The binder, an antibody Fv, covered a mostly helical surface of 50S ribosomal protein L30 from a Candidatus Woesearchaeota archaeon. One helix offered a cluster of acidic side chains, a neighbouring helix carried basic ones, and loops bordered the site. The structures and binding effects described here all came from computational prediction, and none was measured.

Target sequence: MMAKKITKDVSAEIKGLLKEGKLVIGTSSVLKGLRSGRISRVFVSSNCPADVKEDIDNYSKLAGAEIVQLKYPNEELGDMCKKPFSISVLGVSKE

Starting design: VH: QVQLVQSGAEVKKPGSSVKVSCKASGGTFNSGIIHWVRQAPGQGLEWIGRINLSSGTTNYNQKFKGRATITADKSTSTAYMELSSLRSEDTAVYYCARRQTHFEVDKEYWGQGTLVTVSS VL: QIQLTQSPSSLSASVGDRVTITCSASSSLDFIYWYQQKPGKAPKAWIYYTDILESGVPSRFSGSGSGTDYTLTISSLQPEDFATYYCQQKSSIPNTFGGGTKVEIK

In silico complex, binder last:
């Protein structure tokens, strides 16, 4: 059996990034970060709007950033990040 | 140069159908989303639906469900919107729109519009 | 469906004035889009994701807001800014537009 590098508990990773201050929250902020090369990875909620997902795919390809499709809906991501609003897109800051 | 060029104006009778075309040039046609929007004379903008070019998936405003059909032909880089069972209140300018991020272009483009007049 | 209410529906202002247009959503949104339309012309995309200007849009334009309340601001109105401005949401099907705000130059 080949070793698989799959994160089984992505919520722990997101919470850790939040504590480290490396999490970029929200579609506009993530897109700005992708355009400036400040984002290495993007997390996308299970119910992310199709137009948003298309833009994220395009900008991430151009920026060389990894896309991670989550099983969590945007309400759950909002709760996970301790925000009073839903979150469709999260980014990982390179710094 | 990225462009969306639509078919010409049409005059239709109630109960008939119209099929408006939207030809894309200056970019790729293998991915992206094409939206269809209409504007009745003197009125605001109304979303009809969309098609995802890579998957073929469509979504419609429920107001038009059963009457609107959105398709695309990758071989001709052309999207289509067909509206059936036309009524006088379907008189409007019909637009297609698409975001293009290839060839150092990052902009949403709109077609020039197609006037569809429904009258007896 | 999510309703967008624009205010005011029309306004008249002088060249050089600061103009603010609002867009209120019936449900909380992550962001909105803004369009400029001149008579007889197709709409032009103007601001996307709340505050990112489309290519070629003058820097006197800006967008802001969150949740249910969004604004488009023109810091110093110019004669070429005479147009109708629409907001749009693409977060929920059906996508919906605001009713428009017509900006007239005195």
């Amino acid at each position: 059996m080949m070793a698989k590098k799959i994160t089984k508990d992505v919520s722990a990773e997101i919470k850790g990034l939040l504590k480290e201050g490396k999490l970029v929250i929200g579609t506009s902020s993530v897109l700005k970060g992708l355009r400036s090369g400040r984002i290495s990875r993007v997390f996308v909620s299970s119910n992310c709007p199709a137009d948003v997902k298309e833009d994220i795919d395009n900008y991430s390809k151009l920026a060389g950033a990894e896309i991670v499709q989550l099983k969590y809906p945007n309400e759950e991501l909002g709760d996970m990040c301790k925000k009073p609003f839903s979150i469709s897109v999260l980014g990982v800051s390179k710094e | 140069q990225v462009q969306l060029v639509q078919s010409g104006a049409e005059v239709k009778k109630p109960g008939s159908s119209v099929k408006v075309s939207c030809k894309a040039s200056g970019g790729t046609f293998n991915s992206g989303i094409i939206h269809w929007v209409r504007q009745a004379p003197g009125q605001g903008l109304e979303w009809i639906g969309r098609i995802n070019l890579s998957s073929g998936t469509t979504n419609y405003n429920q107001k038009f469900k059963g009457r609107a059909t959105i398709t695309a032909d990758k071989s001709t880089s052309t999207a289509y919107m067909e509206l059936s069972s036309l009524r006088s209140e379907d008189t409007a300018v019909y637009y297609c729109a698409r975001r293009q991020t290839h060839f150092e272009v990052d902009k949403e483009y709109w077609g020039q519009g197609t006037l569809v007049t429904v009258s007896s | 469906q999510i309703q967008l209410t624009q205010s005011p529906s029309s306004l008249s202002a002088s060249v050089g004035d600061r103009v603010t247009i609002t867009c209120s959503a019936s449900s909380s949104l992550d962001f909105i889009y803004w369009y400029q339309q001149k008579p007889g012309k197709a709409p032009k995309a103007w601001i996307y994701y709340t505050d990112i200007l489309e290519s070629g849009v003058p820097s006197r334009f800006s967008g802001s807001g969150s949740g249910t309340d969004y604004t488009l601001t023109i810091s110093s109105l110019q004669p070429e800014d005479f147009a109708t401005y629409y907001c749009q949401q693409k977060s929920s099907i059906p996508n919906t537009f605001g009713g428009g705000t017509k900006v007239e130059i005195k």

Residues are numbered sequentially along each chain, not by an antibody scheme, and those of the binder are marked heavy or light. At the start, heavy Ile33, His35 and Arg50 gathered around target Asp51 on the acidic helix. Light Tyr49 reached across both helices, while light Asp51 and heavy Asp106 formed salt bridges with target Lys32 and Arg35, respectively.

In step 1, heavy R50D + light F31L decreased predicted affinity relative to the start. Heavy Arg50, in CDR-H2, had formed a salt bridge with target Asp51, and light Phe31, in CDR-L1, had rested against target Thr27 and Val52. The variant could not be placed reliably on the target, so its contacts were unknown. An aspartate facing another aspartate would be expected to repel it, and leucine offers less surface than phenylalanine, but the two effects were not separated.

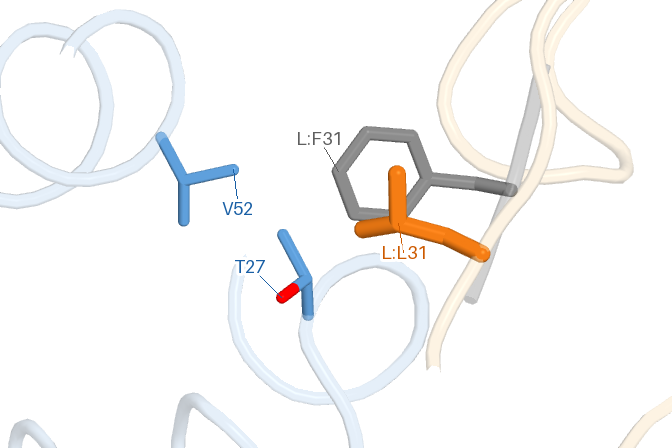
Light F31L beside target Thr27 and Val52, with the old side chain in gray, the new one in orange and target residues in blue. In every panel, a dashed line is a polar contact in that particular model; the text counts only contacts that most of the models share.

Step 2, heavy S31Y + light Y49D, also lowered predicted affinity. Heavy Ser31, in CDR-H1, had only grazed target Glu54. Light Tyr49, in CDR-L2, had lain against target Thr27, Ser28, Leu31 and Asp55, hydrogen bonding to Asp55 and, through backbone, to Ser28. No dependable model of the new complex emerged. Replacing so well connected a ring with a short acid seemed the likelier cause, although the added heavy-chain bulk may have contributed.

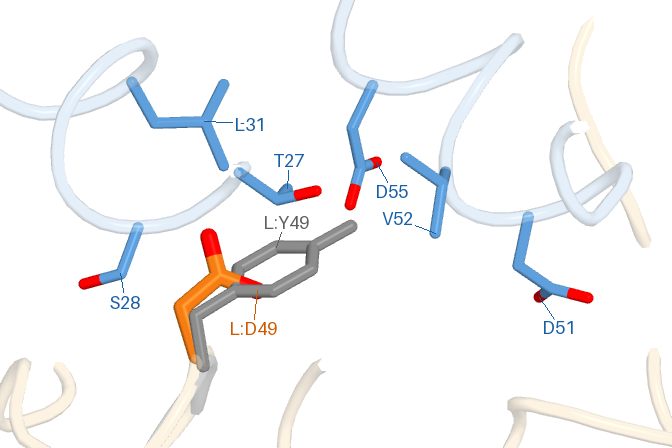
Light Y49D, overlaid on the earlier pose, with target Thr27, Ser28, Leu31 and Asp55.

Predicted affinity fell with heavy I33F in step 3. The CDR-H1 isoleucine had fitted against target Ala50, Asp51 and Glu54, whereas the variant's position on the target was uncertain. Both side chains are hydrophobic, so the rigid ring may have had the wrong shape for this setting, with no polar group to offer the nearby acids.

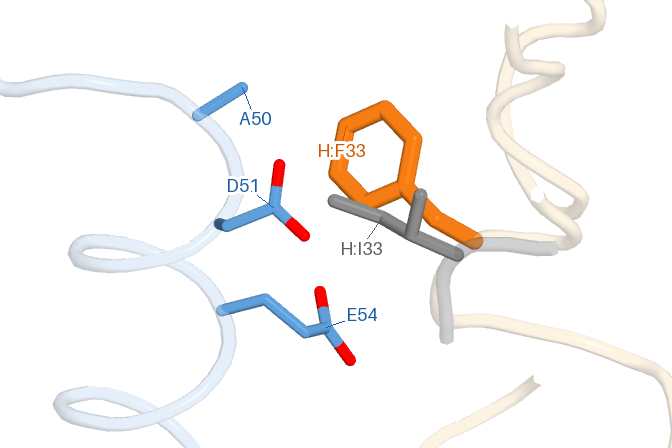
Heavy I33F, overlaid on the earlier pose, with target Ala50, Asp51 and Glu54.

Step 4 combined light D30L + F31Y in CDR-L1, and predicted affinity decreased. Light Asp30 had hydrogen bonded to target Thr27, beside the contact of light Phe31 with target Thr27 and Val52. The new contacts could not be established. A leucine side chain cannot make that hydrogen bond, while tyrosine preserves the aromatic ring, which pointed to the leucine without proving it responsible.

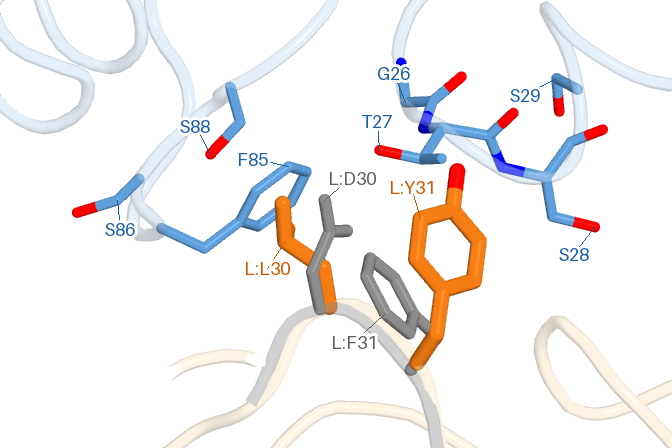
Light D30L + F31Y, overlaid on the earlier pose, near target Thr27, Ser28, Ser86 and Ser88.

Light I52H, in step 5, reduced predicted affinity. This CDR-L2 isoleucine had leaned on target Lys32, whose long hydrocarbon stem can accommodate a nonpolar partner despite its charged tip. The flatter, more polar histidine probably suited that role less well, although no trustworthy pose was available to show it.

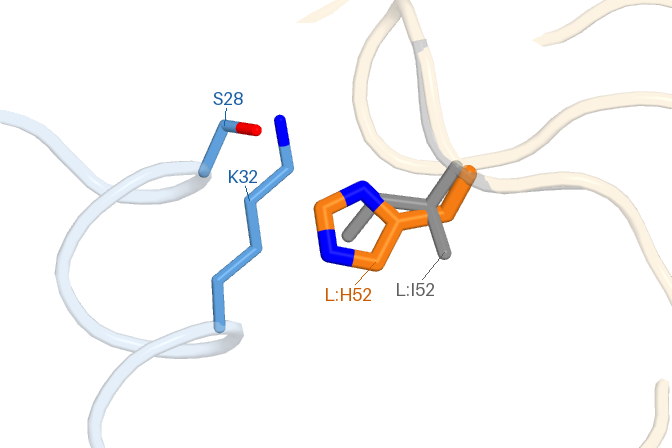
Light I52H, overlaid on the earlier pose, with target Ser28 and Lys32.

With heavy R50N + light Y49K in step 6, predicted affinity decreased, leaving the start as the best design so far. Neutral asparagine could not reproduce the salt bridge from heavy Arg50 to target Asp51. Lysine might in principle have paired with target Asp55, but it lacks the broad ring that light Tyr49 had laid across the helices. The binding arrangement was unresolved, and either loss could have mattered.

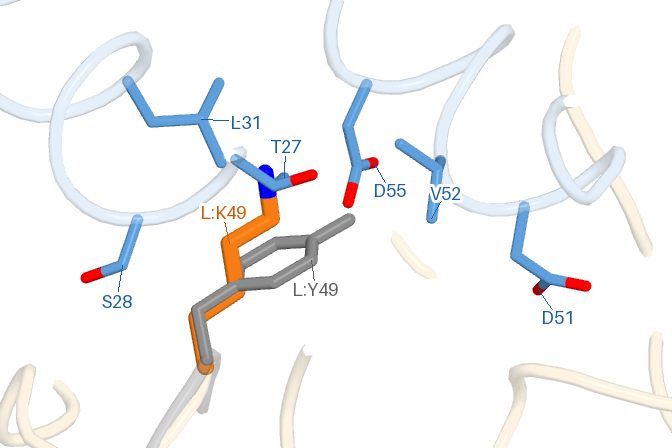
Light Y49K, overlaid on the earlier pose, with target Thr27, Ser28, Leu31 and Asp55.

Step 7 introduced heavy N52I and gave a large increase in predicted affinity. In CDR-H2, the asparagine had brushed target Glu54, and the isoleucine made similarly faint contact with target Ala50. Elsewhere, heavy Thr101 gained packing against target Asn58, and light Lys90, in CDR-L3, formed a salt bridge with target Asp51. The isoleucine's own contact did not explain so large an effect, which may have come from a better seating of the surrounding loops. This variant became the best design so far.

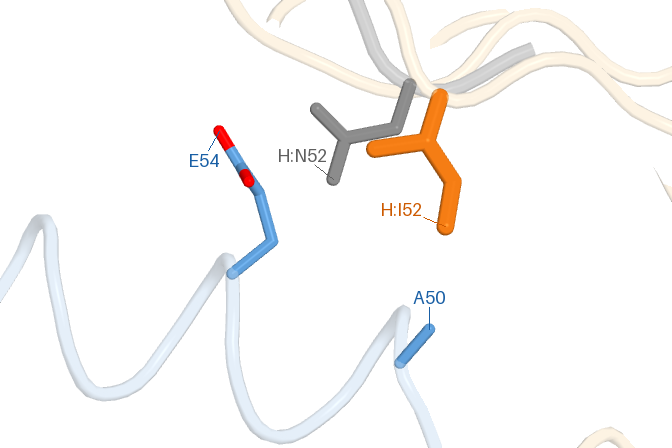
Heavy N52I with target Ala50 and Glu54.

On that background, light Y49D alone sharply decreased predicted affinity in step 8. The tyrosine had covered target Thr27, Ser28, Leu31, Val52 and Asp55 and hydrogen bonded to the last of these. The aspartate variant had no reliable pose, but it presumably gave up that packing and brought a negative charge toward target Asp55. Unlike step 2, this comparison tied the loss to light position 49 itself.

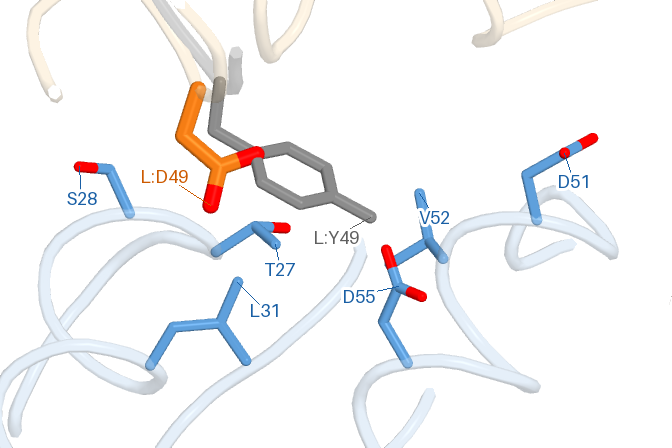
Light Y49D, overlaid on the earlier pose, with target Thr27, Leu31, Val52 and Asp55.

In step 9, light D30E raised predicted affinity and was carried forward. The aspartate had by then been hydrogen bonding to target Ser88. Glutamate kept that bond, added one to the backbone of the same residue, and settled along the target loop at Ser86, Ile87 and Ser88. Since the charge was unchanged, the reach of an extra methylene group was the likely advantage. In CDR-H3, heavy Arg99 also gained a salt bridge with target Asp55, while heavy Thr101 lost its packing against target Tyr59.

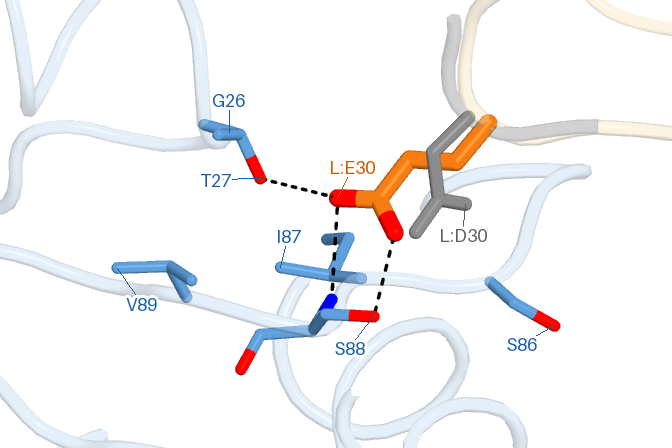
Light D30E with target Thr27, Ser86, Ile87 and Ser88.

Heavy R50N + light F31R, in step 10, lowered predicted affinity. Heavy Asn50 made no lasting target contact where arginine had paired with target Asp51. Light Arg31 still met target Val52 but lost the phenylalanine's contact with target Thr27. Among other shifts, the salt bridge from heavy Arg99 to target Asp55 disappeared and that from heavy Asp106 to target Arg35 returned. Both substitutions removed contacts, so neither could be blamed alone.

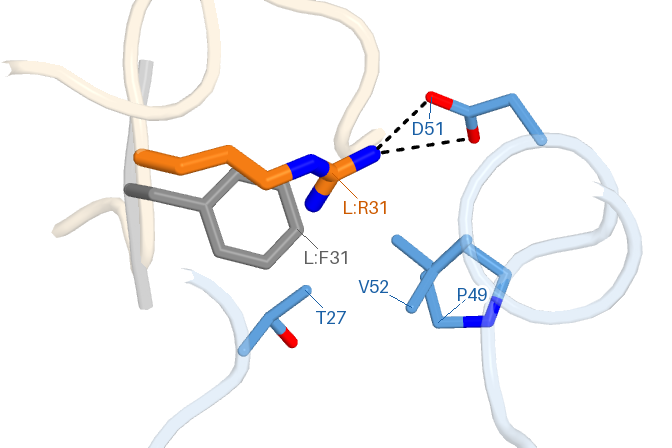
Light F31R with target Thr27, Pro49, Asp51 and Val52.

Step 11, light E30L, produced a large decrease in predicted affinity. The glutamate had followed the target loop from Ser86 to Ser88, and the leucine variant could not be positioned with confidence. Leucine has comparable bulk but no side-chain hydrogen bond acceptor, suggesting that the polar bonds to target Ser88 mattered more than filling space. This agreed with the tentative reading of step 4.

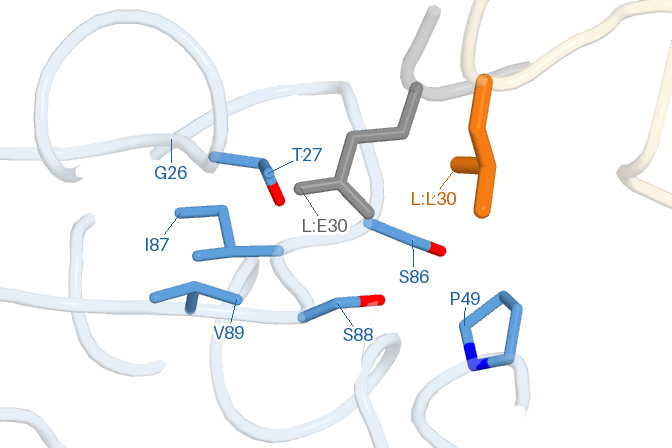
Light E30L with target Thr27, Ser86, Ile87 and Ser88.

Predicted affinity was essentially unchanged by light Y33T in step 12, and the substitution was not kept. The CDR-L1 tyrosine had scarcely reached target Asp51, and threonine made no consistent contact. Light Lys90 also lost its packing against that aspartate. The ring at light position 33 therefore appeared to contribute little.

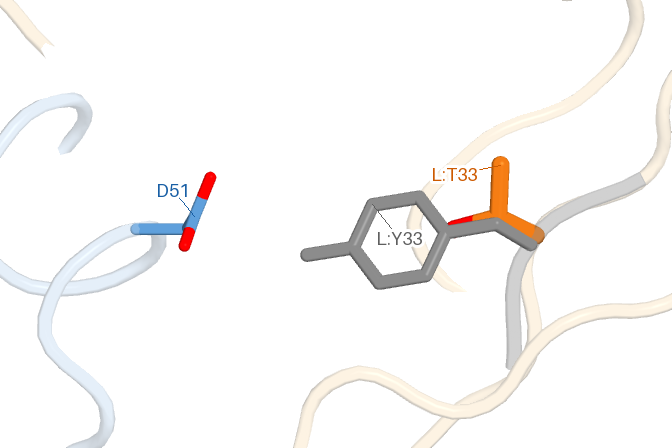
Light Y33T with target Asp51.

Heavy I33Y, in step 13, likewise left predicted affinity about level and was not retained. Tyrosine kept the isoleucine's contacts with target Asp51 and Glu54 but exchanged target Ala50 for Asp55, to which it hydrogen bonded. Heavy Ile52 and Thr101 gained packing, while heavy Arg99 lost its salt bridge and light Lys90 its packing, so gains and losses may have cancelled. The hydroxyl could explain why tyrosine was tolerated where phenylalanine had not been, although the two were tried in different backgrounds.

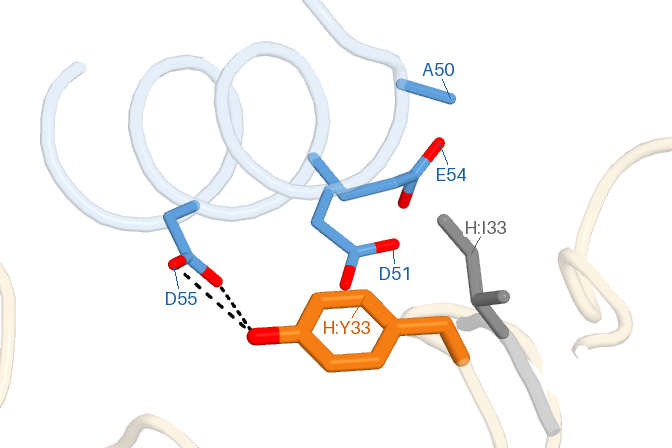
Heavy I33Y with target Ala50, Asp51, Glu54 and Asp55.

Step 14 paired light S28M + I52Y, and predicted affinity dropped steeply. Light position 28, in CDR-L1, stayed peripheral, with serine skimming target Phe85 and methionine skimming target Pro84 and Phe85. Light Tyr52 retained the isoleucine's packing against target Ser28 and Lys32 and added a hydrogen bond to the backbone of that serine, but light Tyr49 lost its own packing there. The larger ring may have disturbed its neighbour, though the contacts did not account for the size of the decrease or isolate its source.

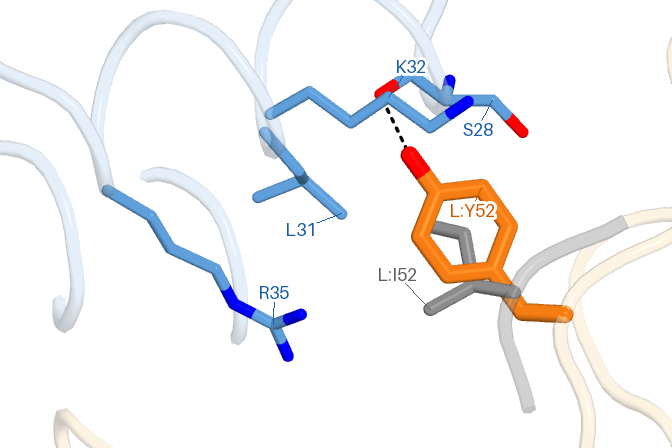
Light I52Y with target Ser28, Leu31, Lys32 and Arg35.

Heavy H102S increased predicted affinity in step 15, giving a new best design so far. The CDR-H3 histidine had made no persistent target contact, and serine only just reached target Leu62. Nearby, heavy Thr101 regained its packing against target Tyr59. Heavy Asp106 no longer lay close to the like charge of target Asp55 and paired with target Arg35, while heavy Arg99 lost its salt bridge. A smaller residue may have let the loop settle more comfortably, but similar shifts had occurred in steps 10 and 14, so they were not a sufficient explanation.

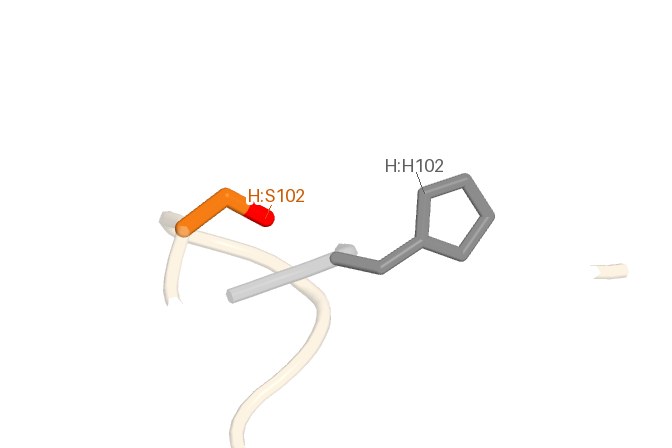
Heavy H102S, with the earlier binder overlaid on the new pose and no target residue near enough to be drawn.

In step 16, heavy T101F + light F31Y brought an increase in predicted affinity, and both substitutions were kept. Heavy Phe101 extended the threonine's packing against target Asn58 and Tyr59 to target Asp55. Light Tyr31 stayed against target Val52 but lost target Thr27. Heavy Ser31 and Arg99 gained hydrogen bonds to target Asn58 and Tyr59, respectively, and heavy Phe103 came against target Arg35. Meanwhile, heavy Ile33 lost target Ala50, and light Lys90 lost its salt bridge. Broader coverage of the helix by CDR-H3 was a plausible reason for the gain, but neither substitution was tested alone.

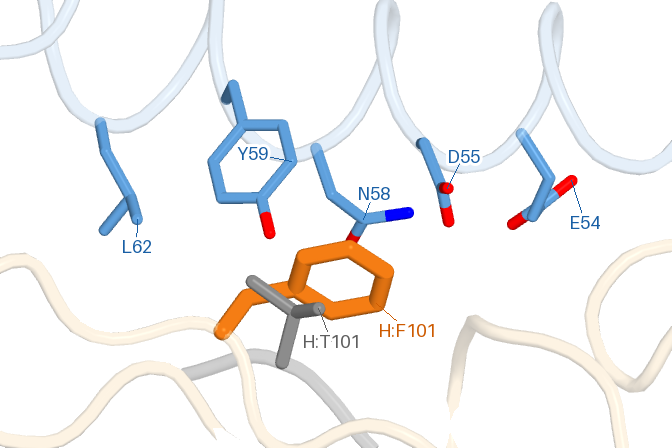
Heavy T101F with target Asp55, Asn58 and Tyr59.

The best design overall carried heavy N52I + T101F + H102S and light D30E + F31Y. Its predicted affinity was far above that of the start, and its interface was modelled with confidence.

Final design: VH: QVQLVQSGAEVKKPGSSVKVSCKASGGTFNSGIIHWVRQAPGQGLEWIGRIILSSGTTNYNQKFKGRATITADKSTSTAYMELSSLRSEDTAVYYCARRQFSFEVDKEYWGQGTLVTVSS VL: QIQLTQSPSSLSASVGDRVTITCSASSSLEYIYWYQQKPGKAPKAWIYYTDILESGVPSRFSGSGSGTDYTLTISSLQPEDFATYYCQQKSSIPNTFGGGTKVEIK

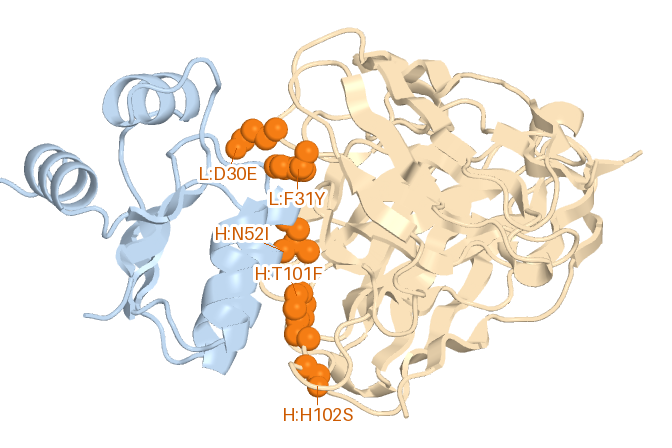
The whole final complex, with the target in pale blue, the binder in pale orange and side chains that differ from the start as orange spheres.

Taken together, the predictions favored a binder that matched the charge of each helix and packed across both. On the acidic side, heavy Arg50 and His35 engaged target Asp51, with isoleucine or tyrosine acceptable at heavy position 33. On the basic side, light Asp51 paired with target Lys32, while heavy Asp106 and the framework residue light Tyr48 held target Arg35. Between them, the preferred side chains were a tyrosine at light 49 and an aliphatic isoleucine at light 52, and the loop around target Ser88 was best served by the long, hydrogen-bonding glutamate at light 30. The predictions also favored isoleucine at heavy 52 and a small serine at heavy 102, despite their sparse contacts, and aromatic residues at heavy 101 and light 31 as a pair. The clearest things to avoid were aspartate at light 49 and leucine at light 30, followed by histidine at light 52 and phenylalanine at heavy 33. Removing the positive charge at heavy 50 or the ring at light 31, or placing lysine at light 49 or tyrosine at light 52, was also disfavored, though only on the evidence of paired substitutions.